Notes on a Helical Minibinder for a Putative Pre-16S rRNA Nuclease

The target is a putative pre-16S rRNA nuclease from Gammaproteobacteria, and the binder is a minibinder of 91 residues that meets it with two helices. The site poses a mixed chemical problem. Target residues W95, V98, A102, F105, V110 and L113 offer a greasy surface that favors close packing, while R94, E99, K101 and K111 place charges among them. A binder must cover the first group without leaving the second poorly matched. Every structure and every outcome in these notes was computed, not measured, so whether any of these designs really binds is unknown.

Target sequence: MIVIGLDFGLKHLGVSVGDTHSCVANPVGSIYSKSNNFFVKLDAIIRQWCPALIVIGMPLNADGTKQPLSGLVTQFGNQCKERYNLNIEYVDERWTTVEAKAQLFAEGGVKKLDKSLIDAASAQIILQQWFDINSRKS

Starting binder sequence: QKKKEELEEAIEELALKYERELTKKFRLRERLLRKAFREAEKKLAAGDGDEAVRARFERAYYRIQDRFHEEAEKIFDKLIDEYNKIKKKAQ

Computed backbone of the complex, before any changes:
């Protein structure tokens, strides 16, 4: 089944895609919205990939407690569930940004440390973590 | 052509400098996590309660990860900052 991974932010939404057969996440891109309304462009991505599941990164404090952004992520997830009639799952994203930057830096040096690429790579890592957790159960 | 080569050399030297710093941080995190895992294994073997051992390990794990994340972000910030200065100088 196709799965979409999302890295939610106030002005940027990182997007990734993968499938449960390969268990490999791939970056798609970053959606920018000054108003924090990503649905125009996200609708197109959902129509294109027809995912069975959406996985969203959950920003947490270092001690695992929720932040103000955590509530906005939950609200966004509920909007996605209602709009697309899809199940939503969350993955801890506390450390994904550093891993995304490290991955991009290793792949193509400092020239790769661009906001849009970092957002897409963050979403890729979020989705890959979901695959890694669920593939170990099999 | 000579200026293009000098720019590329400066970028490469910058990348190597920060690769070494990042590698040190990644290796330190790995060592600290291994130590925390070994301590948890010892306590389980000694018959300590599973719930207490898990809670102690989780606190150590989060502290190690949070410190690593904070330090690595500072290194990436400096790298991006210096890269932008090199690009601006070449304009």
């Amino acid at each position: 089944m196709i799965v979409i991974g999302l890295d939610f932010g106030l002005k940027h939404l990182g997007v990734s895609v993968g499938d449960t057969h390969s268990c490999v996440a791939n970056p798609v891109g970053s959606i920018y919205s000054k108003s924090n309304n990503f649905f125009v462009k996200l609708d197109a991505i959902i129509r294109q990939w027809c995912p069975a599941l959406i996985v969203i990164g959950m920003p947490l404090n270092a001690d695992g407690t929720k932040q103000p952004l955590s509530g906005l992520v939950t609200q966004f997830g509920n909007q996605c569930k209602e709009r697309y009639n899809l199940n939503i799952e969350y993955v801890d994203e506390r450390w994904t940004t550093v891993e995304a930057k490290a991955q991009l830096f290793a792949e193509g040096g400092v020239k790769k440390l661009d906001k849009s690429l970092i957002d897409a790579a963050s979403a890729q890592i979020i989705l890959q973590q979901w695959f890694d957790i669920n593939s170990r159960k099999s | 052509q000579k200026k293009k080569e000098e720019l590329e050399e400066a970028i490469e030297e910058l990348a190597l400098k920060y690769e070494r710093e990042l590698t040190k941080k990644f290796r330190l995190r790995e060592r600290l996590l291994r130590k925390a895992f070994r301590e948890a294994e010892k306590k389980l073997a000694a018959g300590d309660g599973d719930e207490a051992v898990r809670a102690r390990f989780e606190r150590a794990y989060y502290r190690i990860q949070d410190r690593f994340h904070e330090e690595a972000e500072k290194i990436f910030d400096k790298l991006i900052d210096e890269y932008n200065k090199i690009k601006k100088k070449a304009q």

In the starting model, binder helix 1 set A15, E19 and L22 against target F105, F26 against A102, and R29 in a salt bridge with E99. Binder helix 2 ran from W95 to K111 of the target, with F76 near the middle, touching K101, A102, F105 and L113. This was the first working design. Each design below was compared with the working design of its moment.

1. The first design combined H69F + E73R, both on helix 2. H69 had packed against target W95 and V98; E73 had touched V98 and formed a salt bridge with K101. Carrying H69F + E73R, the binder was predicted to attach to the target far less firmly. The model gave no trustworthy placement, so no new contacts can be read. One possible reason is charge: R73 would bring a positive group towards K101, where a negative one had been. The working design stayed as it was.

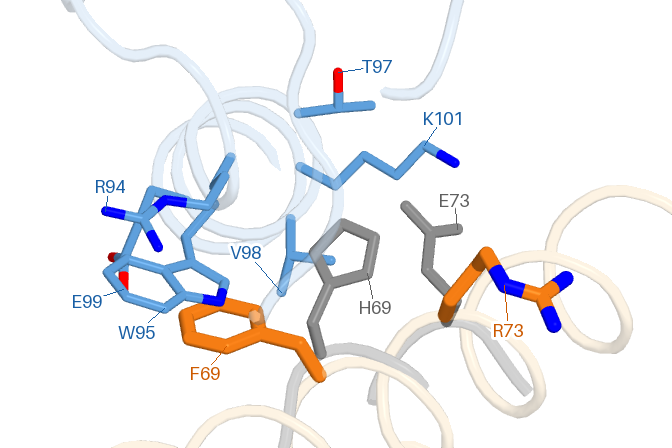
Close-up of H69F + E73R, with the old side chains gray, the new ones orange, and target residues R94, W95, T97, V98, E99 and K101 blue. Throughout, dashed lines are the polar contacts of just the one model drawn; the description keeps to bonds found in a majority of the models.

2. The next design joined I11L on helix 1 to Q65I on helix 2. I11 had only grazed target V110, while Q65 had packed on W95 and hydrogen-bonded to it through its own backbone. Next to the working design, the I11L + Q65I variant was predicted to bind the target far worse. Its pose was too uncertain to show what either new side chain did. Both substitutions are modest in size, and the earlier contacts do not explain so large a drop. Neither was kept.

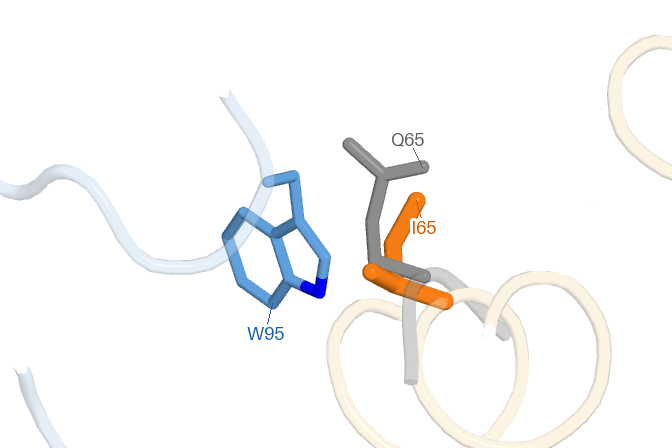
Close-up of Q65I, laid onto the earlier design's pose, with target residue W95 drawn.

3. Two helix 2 positions changed together in A72F + Y83I. A72 had rested on target V98, and Y83 had packed on V110 and K111. With A72F + Y83I, binding was predicted to weaken greatly. Again the model settled on no reliable arrangement. A phenyl ring is much larger than alanine's methyl group, so crowding near V98 may have contributed, but the pair cannot be separated. The working design was still the starting one.

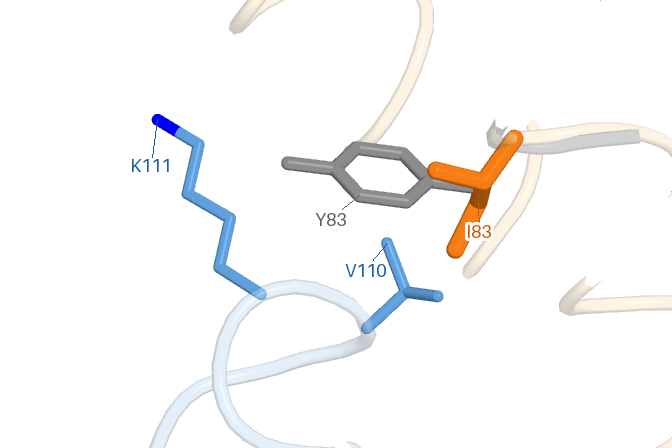
Close-up of Y83I, laid onto the earlier design's pose, with target residues V110 and K111 drawn.

4. This design paired F26M on helix 1 with F76W on helix 2. F26 had packed on target A102; F76 had touched K101, A102, F105 and L113. Carrying F26M + F76W, the binder was expected to hold the target far less firmly. No dependable contacts emerged for M26 or W76. Tryptophan is bulkier than phenylalanine and may not have fitted among four neighbors, though the loss of F26's ring could equally have mattered. Both substitutions were dropped.

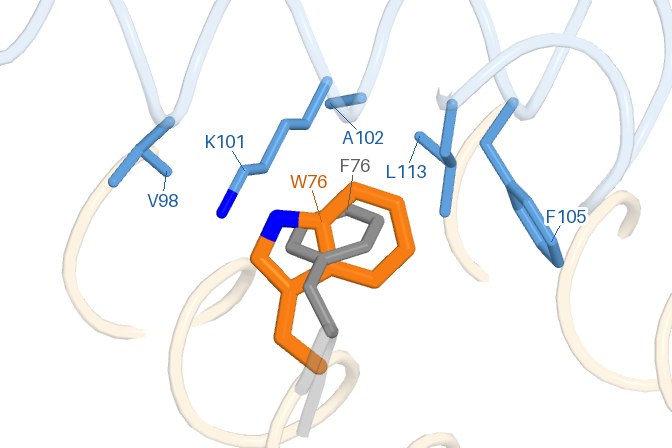
Close-up of F76W, with target residues V98, K101, A102, F105 and L113 drawn.

5. A single substitution followed, A15N on helix 1. A15 had packed on target F105 and nothing else. Next to the working design, the A15N variant was predicted to bind the target far better. N15 kept F105, added G109, and its side chain hydrogen-bonded to the backbone of V110. Nearby, E8 gained a salt bridge with K111 and I11 came to pack on K111, while Y62 lost its contact with R94. The likely reason is polarity: asparagine's amide can hydrogen-bond, and alanine's methyl group cannot. A15N was carried forward.

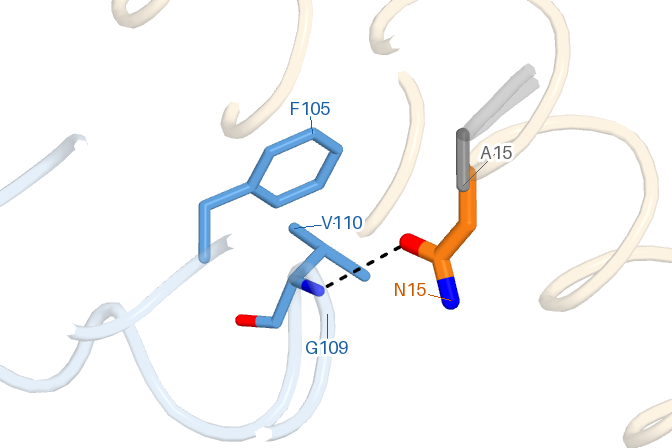
Close-up of A15N, with target residues F105, G109 and V110 drawn.

6. The next design put alanine back on helix 1 and added a charge on helix 2: N15A + F76E. N15 had the contacts just described, and F76 still packed on target K101, A102, F105 and L113. With N15A + F76E, predicted binding weakened severely. The placement could not be trusted, so the new contacts are unknown. Losing N15 undid the previous gain, and a charged E76 would sit poorly against F105 and L113; how much each contributed is not resolved. N15 and F76 stayed.

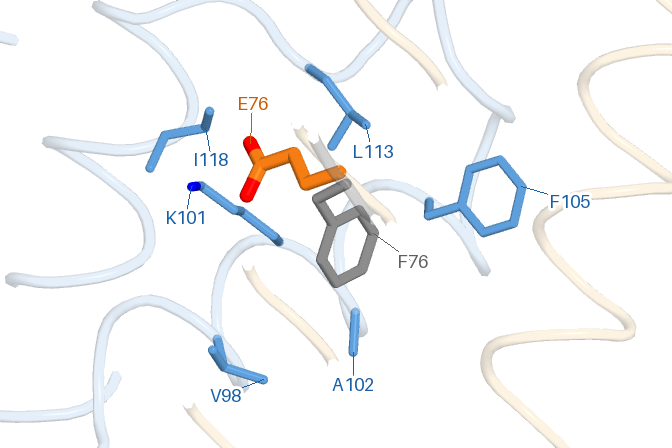
Close-up of F76E, laid onto the earlier design's pose, with target residues V98, K101, A102, F105, L113 and I118 drawn.

7. E19D shortened an acidic side chain on helix 1. By this stage E19 made only slight contact with target F105. Carrying E19D, the binder was predicted to attach to the target with about equal firmness. D19 packed on F105 a little more fully than E19 had. The charge was unchanged and the contact minor, which may be why so little happened. The working design kept E19.

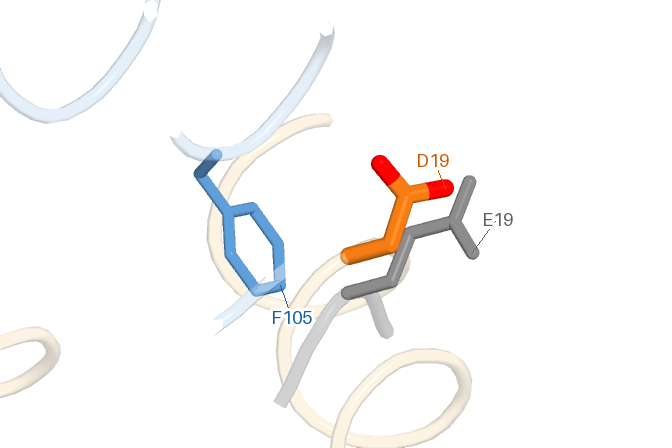
Close-up of E19D, with target residue F105 drawn.

8. Two helix 2 residues changed in Y62D + D66G. Y62 had packed on target W95, and D66 on A62. Next to the working design, the Y62D + D66G variant was predicted to bind the target better. D62 formed a salt bridge with R94, while G66 made only faint contact with W95. Opposite charges at D62 and R94 offer a plausible reason, but the pair was never split, so D66G may have helped, hurt or done nothing. Both substitutions joined A15N in the working design.

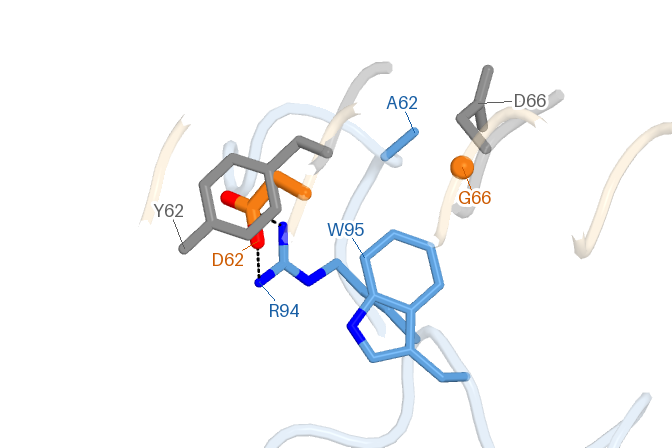
Close-up of Y62D + D66G, with target residues A62, R94 and W95 drawn.

9. F68N + I75L came next, both on helix 2. F68 had packed on target V98; I75 had no steady contact with the target. With F68N + I75L, binding was predicted to weaken by a wide margin. The model offered no firm pose from which to read contacts. Replacing an aromatic ring with a polar amide beside V98 is the likelier cause, though I75L was not tested alone. The working design did not change.

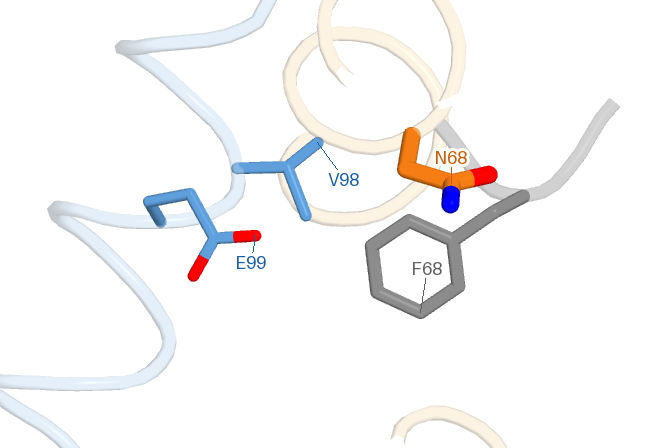
Close-up of F68N, laid onto the earlier design's pose, with target residues V98 and E99 drawn.

10. L22I altered the shape of a greasy side chain on helix 1 that had packed on target F105. Carrying L22I, the binder was expected to hold the target about as firmly as before. I22 no longer touched F105 steadily, while F26 gained a contact with E99. That gain may have offset the loss, since the side chain at 22 remained greasy and similar in size. L22 was retained.

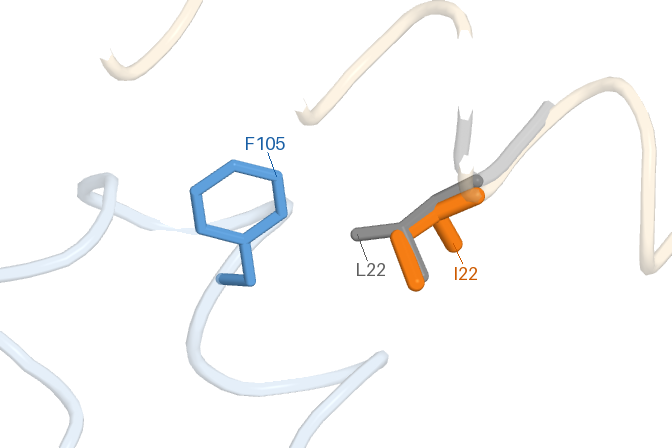
Close-up of L22I, with target residue F105 drawn.

11. E12A + E19A removed two negative charges from helix 1. E12 had touched nothing on the target, and E19 had only brushed F105. Next to the working design, the E12A + E19A variant was predicted to bind the target about equally well. A12 still made no contact, and A19 packed on F105. Neither glutamate had a charged partner on the target, which fits the small effect. The substitutions were not adopted.

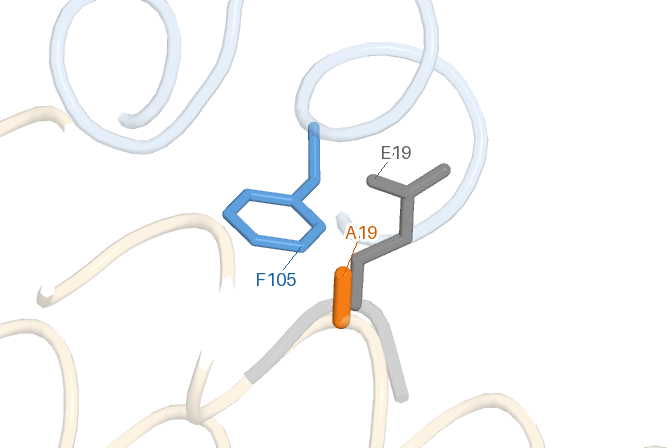
Close-up of E19A, with target residue F105 drawn.

12. N15M returned to helix 1, where N15 had packed on target F105 and G109 and hydrogen-bonded to the backbone of V110. With N15M, predicted binding weakened. M15 packed on F105, G109 and V110, but the hydrogen bond was gone, as were E8's salt bridge with K111 and I11's packing there. Methionine's side chain has no amide to replace the lost bond, so extra greasy contact was probably not enough. N15 remained.

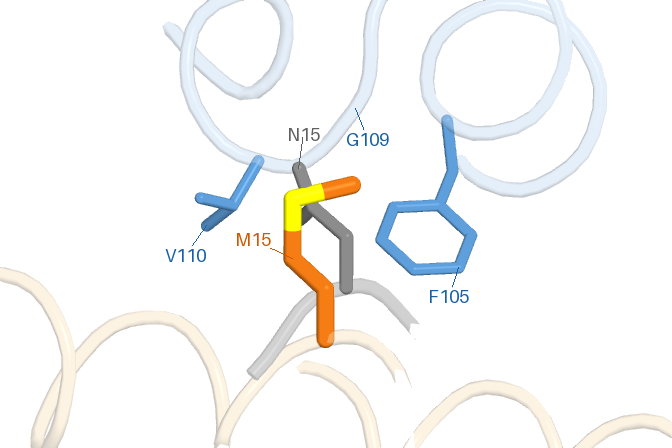
Close-up of N15M, with target residues F105, G109 and V110 drawn.

13. Q65L replaced a polar side chain on helix 2 that had packed on target W95. Carrying Q65L, the binder was predicted to attach to the target with much the same firmness. L65 packed on W95 as Q65 had. Both side chains are of similar length, and both can lie against an aromatic ring. Q65 was kept.

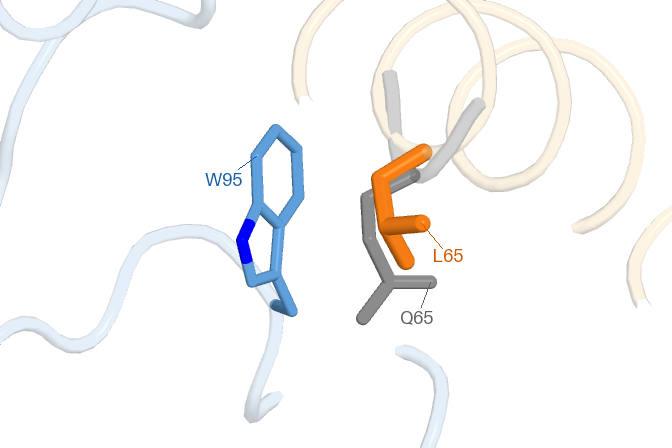
Close-up of Q65L, with target residue W95 drawn.

14. K78Q removed a positive charge from helix 2, at a position with no steady target contact. Next to the working design, the K78Q variant was predicted to bind the target about equally well. Q78 also stayed clear of the target, which probably explains the small effect. The working design kept K78.

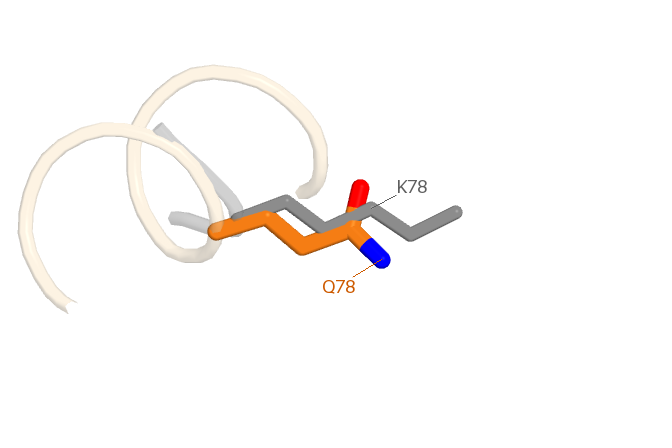
Close-up of K78Q, where no target residue is close enough to be drawn.

15. L22E + Y83V changed both helices. L22 had packed on target F105, and Y83 on V110 and K111. With L22E + Y83V, binding was predicted to weaken drastically. No credible set of contacts came out of the model. A charged E22 facing F105 is a likely problem, but the smaller, non-aromatic V83 could have shared the blame. Both original residues stayed.

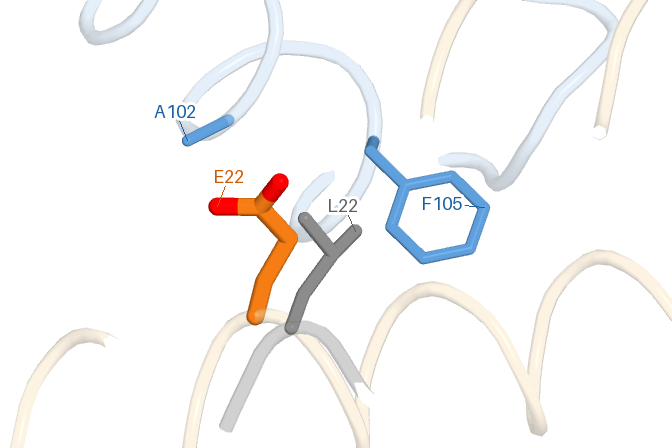
Close-up of L22E, laid onto the earlier design's pose, with target residues A102 and F105 drawn.

16. R56E reversed a charge on helix 2, at a residue that did not touch the target. Carrying R56E, the binder was expected to hold the target about as firmly as before. E56 made no steady contact either, so distance from the target is the simplest explanation. R56 was retained.

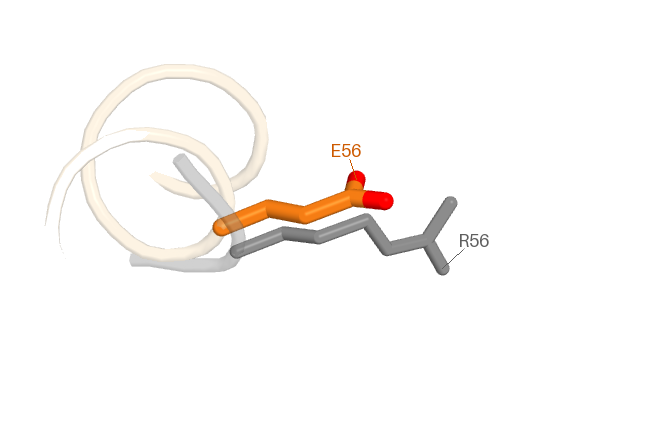
Close-up of R56E, where no target residue is close enough to be drawn.

17. D50P + H69A were both on helix 2. D50 had no steady target contact, while H69 had packed on W95 and V98. Next to the working design, the D50P + H69A variant was predicted to bind the target about equally well. P50 remained out of contact, A69 still packed on both target residues, and E73 added packing on K101. The kept contacts suggest that a small side chain can serve at 69. Neither substitution was carried forward.

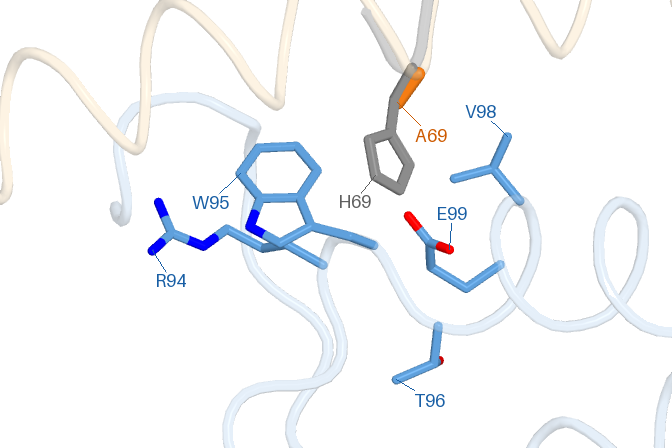
Close-up of H69A, with target residues R94, W95, T96, V98 and E99 drawn.

18. E73L tested a helix 2 residue that had packed on target V98 and formed a salt bridge with K101. With E73L, predicted binding held roughly steady. L73 kept the packing on V98 but lost the salt bridge. Leucine's greasy surface suits V98 and may have made up for the missing charge pair. E73 stayed in place.

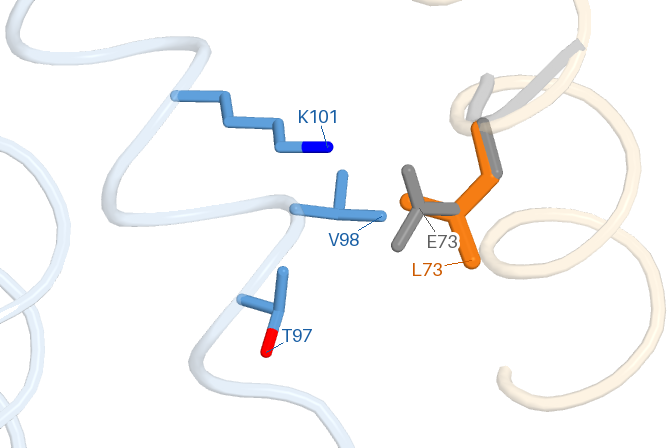
Close-up of E73L, with target residues T97, V98 and K101 drawn.

The best design overall was therefore the one carrying A15N + Y62D + D66G, predicted to bind far better than the starting binder.

Final binder sequence: QKKKEELEEAIEELNLKYERELTKKFRLRERLLRKAFREAEKKLAAGDGDEAVRARFERAYDRIQGRFHEEAEKIFDKLIDEYNKIKKKAQ

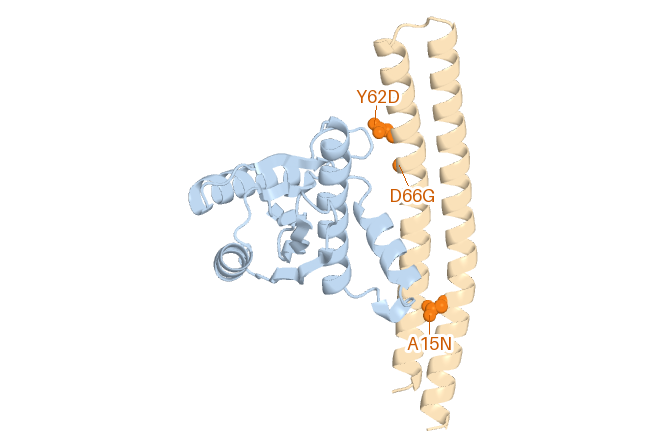
The whole final complex, with the target pale blue, the binder pale orange, and the side chains that differ from the start shown as orange spheres.

What does this target want from a binder? The predictions favor a greasy core with polar groups placed at specific points around it. Position 15 gives the clearest lesson: asparagine, which packs on target F105 and G109 and hydrogen-bonds to the backbone of V110, outranked both alanine and methionine. Position 62 appears to suit an acid that can pair with R94, although that evidence came together with D66G.

The greasy center is best left aromatic or aliphatic. F76 meets F105 and L113, F68 meets V98, and F26 meets A102; every design that altered one of them fared far worse, but always with a second substitution present. L22 could become isoleucine at little predicted cost, whereas glutamate there belonged to a failed pair. Y83, over V110 and K111, was replaced only in failed pairs, so keeping it is the cautious choice.

Other positions look more forgiving. Leucine served about as well as glutamine at 65, and alanine was tolerated at 69. At 73, glutamate and leucine ranked alike, while arginine, which would face K101, appeared only in a failed pair. Position 19 accepted aspartate or alanine, and residues away from the target, such as 56 and 78, mattered little. The predictions advise against placing charge in the greasy center, positive groups near K101, or extra bulk at 72 and 76, with the last three cautions resting on paired substitutions.